# Changes to a minibinder against a YceI family protein

Target, a YceI family protein: MKRYFFALSLIGLIVSPNAFGASPNADKFWVSDPVGTWMEISFSHSNLFMNTSTIPNCIATLHTHGEALETAQLDISCAPGSLWSHSTLFSRTLKGPGFFNVDPGSVIYFKSTNIRPKGKDEYKVTGDLKMNSVTRSVTLGMTASKIVPWEAVQFRSFTLNGNVDRKNYGMTFQEPKELENDPLFGNSWDIKFTVEVTDKPNASEFTQPSVQE

Starting binder: DDDDDDDDDDDDDKRKQEFLDQIKDLLQDMVDEGGGDDDKLNDNSIQFLKYIEKKLGPFDDDTQDLIDALMQ

All structures and binding outcomes here are computed, not measured.

## F19P and N44V

In binder helix 1, F19 rests against target F173, P176 and L184. In helix 2, N44 touches target H86 and S87, hydrogen-bonding to the H86 backbone. Can F19P with N44V be regarded as beneficial for predicted binding?

Result: No, the pair is highly detrimental. P19 reaches only P176, V44 loses the hydrogen bond, and binder D12 and R15 lose contacts. Proline may distort the helix, though neither change is isolated.

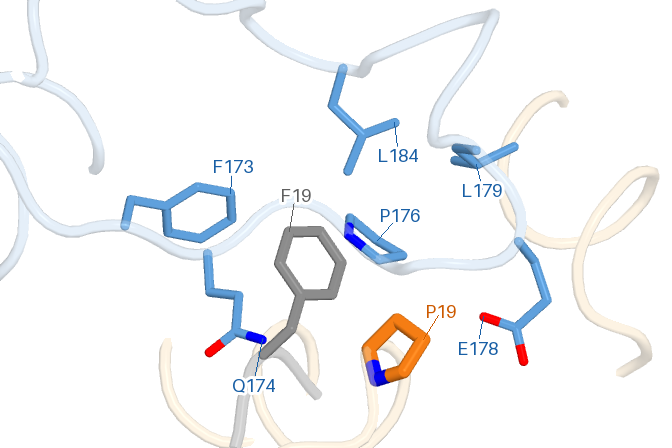
F19P (old side chain gray, new orange) with target F173, P176 and L184 (blue). Dashes in these pictures mark polar contacts in a single prediction; the description keeps to bonds found in a majority of the models.

## N44G

Binder N44 contacts target H86 and S87. Is predicted binding enhanced by N44G?

Result: Yes, enhanced, and N44G is carried forward. G44 only grazes those residues, and binder Y51 loses a hydrogen bond to target D182. The contacts do not explain the gain.

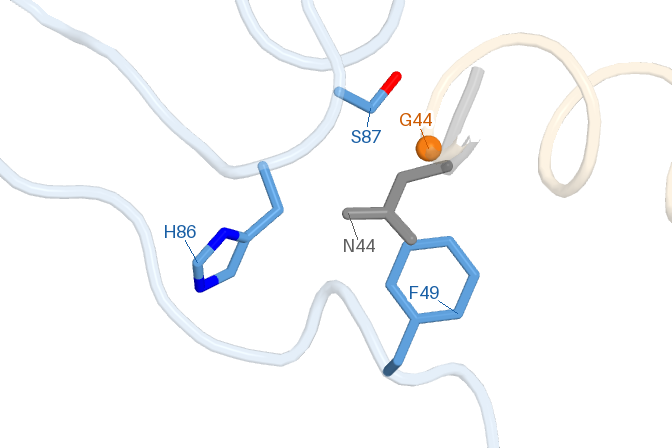
N44G with target F49, H86 and S87.

## E33A and F48T

Binder E33, in helix 1, forms a salt bridge with target R92. F48, in helix 2, nestles among target L89, F90, L184 and F185. Does E33A with F48T retain, exceed or fall short of the predicted binding of the best design so far?

Result: It falls short. A33 loses the bridge, and T48 keeps only F90. Lost charge pairing, poorer filling of the hydrophobic patch, or both could be responsible.

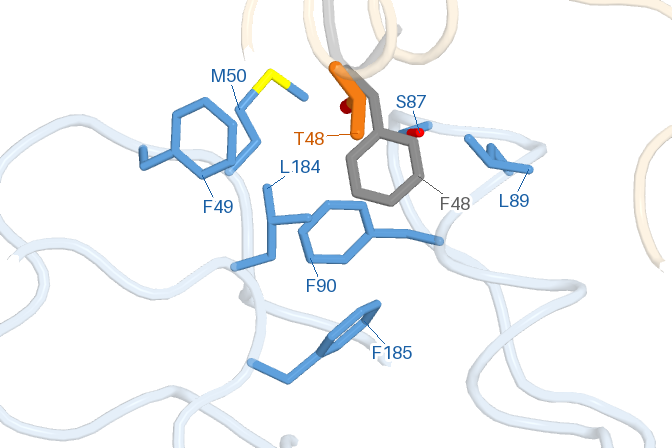
F48T with target L89, F90, L184 and F185.

## L26V

Binder L26, in helix 1, lies against target R92 and T93. Is L26V predicted to bind less well than the best design so far?

Result: No, better binding is predicted, and L26V is carried forward with N44G. V26 keeps both contacts and adds target L89, while binder K16 reaches target P176. The shorter side chain may fit the target helix more snugly.

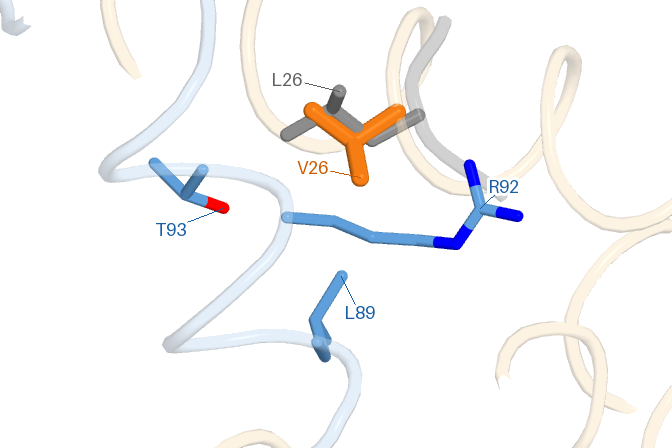
L26V with target L89, R92 and T93.

## Y51K

Binder Y51, in helix 2, touches target L48, L179 and L184 and hydrogen-bonds to the D182 backbone. Can Y51K be regarded as beneficial for predicted binding?

Result: No, it is inconsequential, and Y51 stays. K51 keeps only L184, while binder M30 gains target L89. The tyrosine's other contacts appear dispensable.

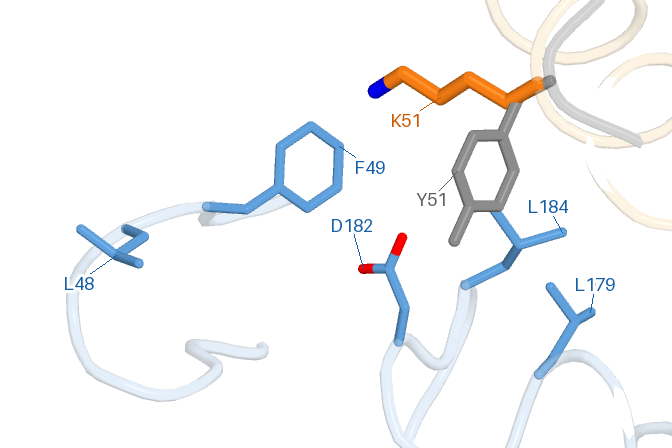
Y51K with target L48, L179, D182 and L184.

## S45Q

Binder S45, in helix 2, hydrogen-bonds to target S87 and T88 and to the backbone of T88 and L89, where a target helix begins. Is predicted binding enhanced by S45Q?

Result: No, greatly diminished. Q45 merely touches S87, and binder K40 and N42 also lose their bonds to T88. Glutamine is probably too long for this close polar fit.

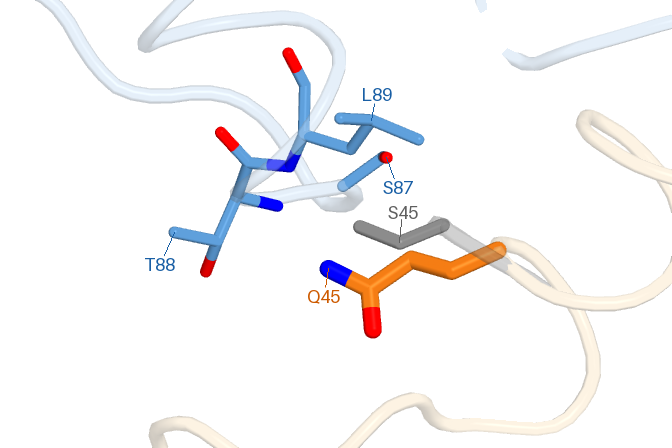
S45Q with target S87, T88 and L89.

## I23G and L56N

Binder I23, in helix 1, brushes target T93, while L56, in helix 2, meets target P176 and E178. Does I23G with L56N retain, exceed or fall short of the predicted binding of the best design so far?

Result: It falls far short. G23 has no lasting contact and N56 keeps only P176, with mixed gains and losses elsewhere. Removing either hydrophobic side chain could loosen the binder's fold or its fit.

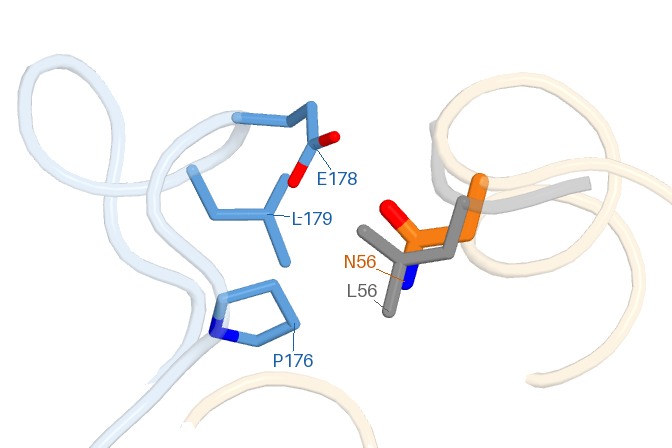
L56N with target P176, E178 and L179.

## Q22N

Binder Q22, in helix 1, touches target F173 and hydrogen-bonds to the backbone of target P97. Would Q22N be expected to bind less well than the best design so far?

Result: No, comparable binding is expected, and Q22 stays. The shorter N22 keeps F173 but loses the hydrogen bond, which apparently contributes little.

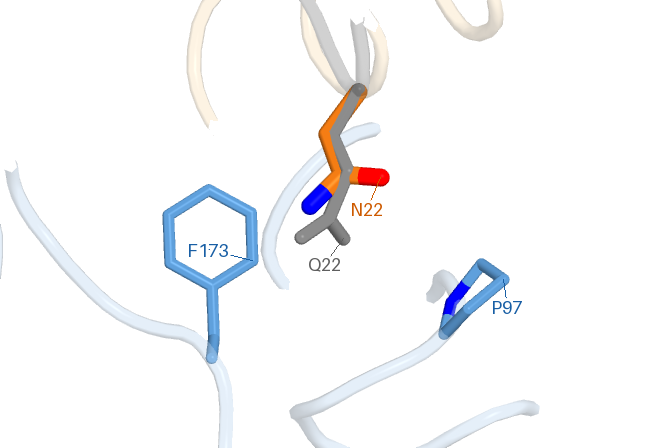
Q22N with target P97 and F173.

## S45G

Binder S45 hydrogen-bonds to target S87, T88 and L89. Can S45G be regarded as beneficial for predicted binding?

Result: No, it is detrimental. G45 scarcely reaches these residues. Binder G44 gains a backbone bond to S87 and binder D38 a salt bridge with target K95, but these apparently cannot replace the serine hydroxyl.

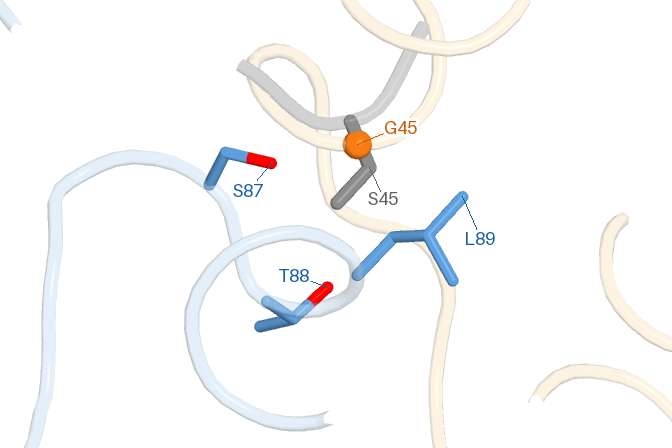
S45G with target S87, T88 and L89.

## L49G

Binder L49, in helix 2, leans on target L89. Is predicted binding enhanced by L49G?

Result: No, diminished. G49 makes no stable contact, and binder K16 loses target P176. Glycine probably costs both hydrophobic burial and helix stability.

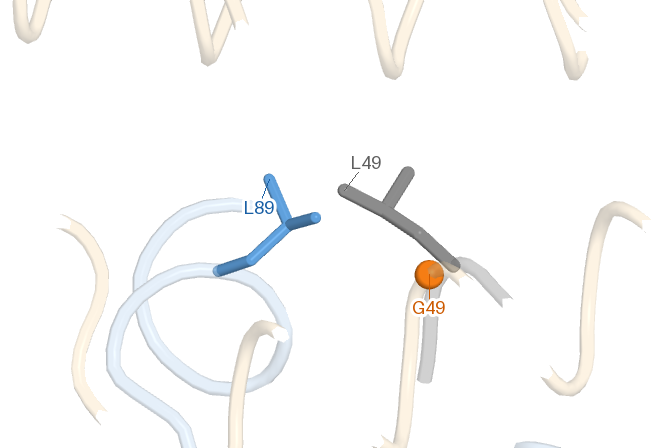
L49G with target L89.

## D39E

D39, in the binder's loop, forms a salt bridge with target R92. Does D39E retain, exceed or fall short of the predicted binding of the best design so far?

Result: It retains it, and D39 stays. E39 makes the same bridge, suggesting that the loop accommodates either length of acidic side chain.

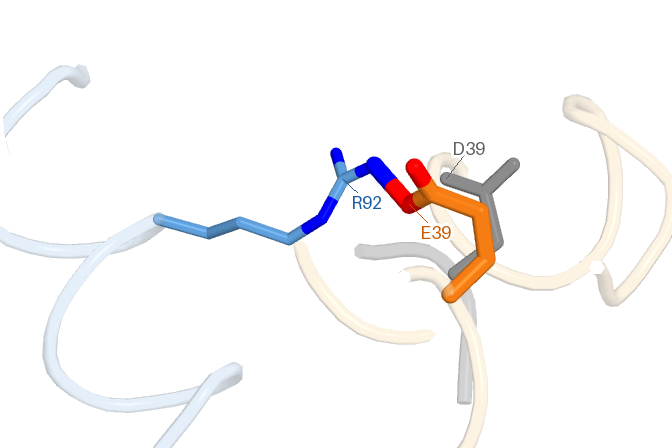
D39E with target R92.

## N42D and F48M

Binder loop residue N42 touches target T88 and hydrogen-bonds to the H86 and T88 backbone. Binder F48 contacts target L89, F90, L184 and F185. Is N42D with F48M predicted to bind less well than the best design so far?

Result: No, better binding is predicted, and both changes are carried forward. D42 touches target S87 and bonds to T88's backbone and side chain, while binder K40 and S45 each lose a bond to T88. M48 keeps the hydrophobic contacts, and binder I23 and M30 gain L89. A negative charge may suit the target helix's amino end, and flexible methionine may ease packing, but neither can be credited alone.

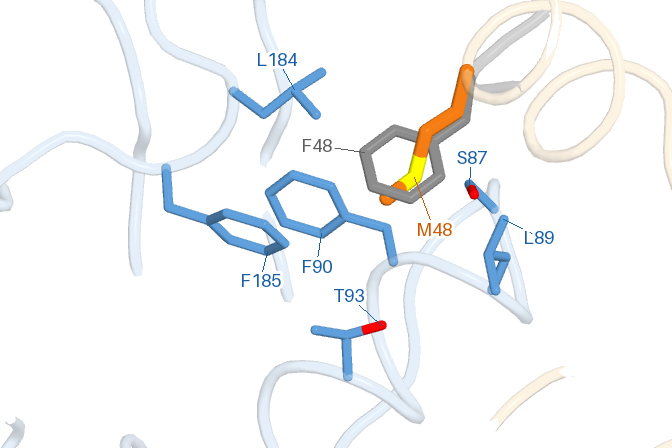
F48M with target L89, F90, L184 and F185.

## E33K and S45N

Binder E33 pairs with target R92, and binder S45 bonds to target S87 and the T88 and L89 backbone. Can E33K with S45N be regarded as beneficial for predicted binding?

Result: No, the pair is detrimental. K33 puts a positive charge beside R92, although binder D29 gains a bridge there. N45 keeps the hydrogen bonds, but binder D42 loses its hold on S87 and T88. Repulsion, crowding or both may be responsible.

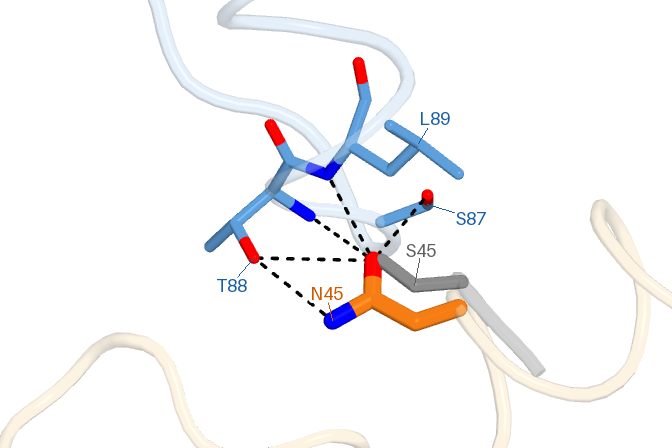
S45N with target S87, T88 and L89.

## S45P

Binder S45 hydrogen-bonds to target S87, T88 and L89. Is predicted binding enhanced by S45P?

Result: No, greatly diminished. P45 touches S87 and L89 without hydrogen bonds, and binder D42 loses its bond to the T88 backbone. Proline has neither a hydroxyl nor a backbone NH, and its ring probably disrupts this polar network.

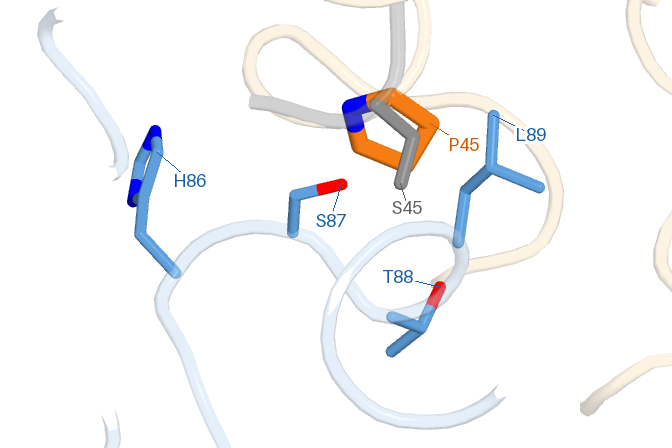
S45P with target H86, S87, T88 and L89.

## F19V and L56N

Binder F19 contacts target F173, P176 and L184, while binder L56 meets target P176 and E178. Does F19V with L56N retain, exceed or fall short of the predicted binding of the best design so far?

Result: It falls far short. V19 keeps only F173, and N56 just skims target P176 and L179. Lost hydrophobic cover around P176 is a likely cause, though each change's share is unknown.

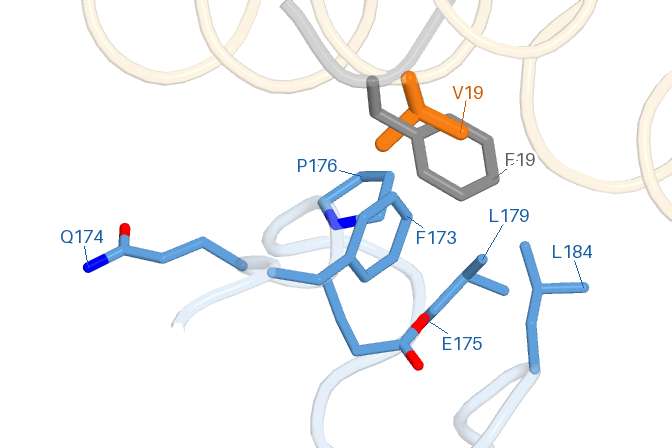
F19V with target F173, P176 and L184.

## S45D and I52F

In binder helix 2, S45 bonds to target S87, T88 and L89, and I52 touches target L184. Would S45D with I52F be expected to bind less well than the best design so far?

Result: Yes, weaker binding is predicted. D45 keeps the hydrogen bonds and F52 keeps L184, but binder F19 and Y51 lose L184. The bulky ring may displace its neighbours, or D45 may repel binder D42.

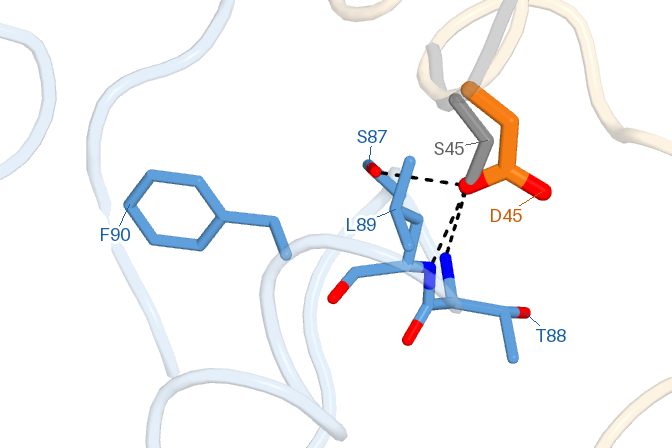
S45D with target S87, T88, L89 and F90.

## The design with L26V, N42D, N44G and F48M

The best design overall: DDDDDDDDDDDDDKRKQEFLDQIKDVLQDMVDEGGGDDDKLDDGSIQMLKYIEKKLGPFDDDTQDLIDALMQ

It is predicted to bind far better than the starting design, with a confidently modelled interface.

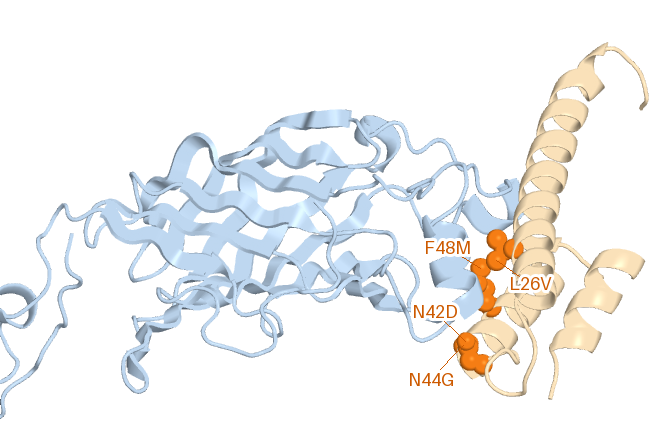
The final complex, with the target pale blue, the binder pale orange and the changed side chains as orange spheres.

## What this target wants

The predictions favor compact hydrogen-bonding groups facing target S87, T88 and L89. Serine is preferred at binder position 45: glycine, glutamine and proline each fare worse, as do asparagine and aspartate in paired changes. Nearby, glycine is favored over asparagine at 44, and D42 is favored together with M48.

They also favor hydrophobic cover of two target regions. Binder V26, M48 and L49 gather around target L89, while binder F19, M48, I52 and L56 cover the surface around target P176 and L184. Fit appears to matter more than bulk, although the evidence for positions 19, 48, 52 and 56 comes only from paired changes.

Near target R92, the predictions are consistent with keeping binder position 33 acidic. Binder positions 22, 39 and 51 tolerate the changes tried. The variants to avoid are those that disturb the network around binder S45, put proline at helical contact positions, or replace large hydrophobic side chains with much smaller or polar ones.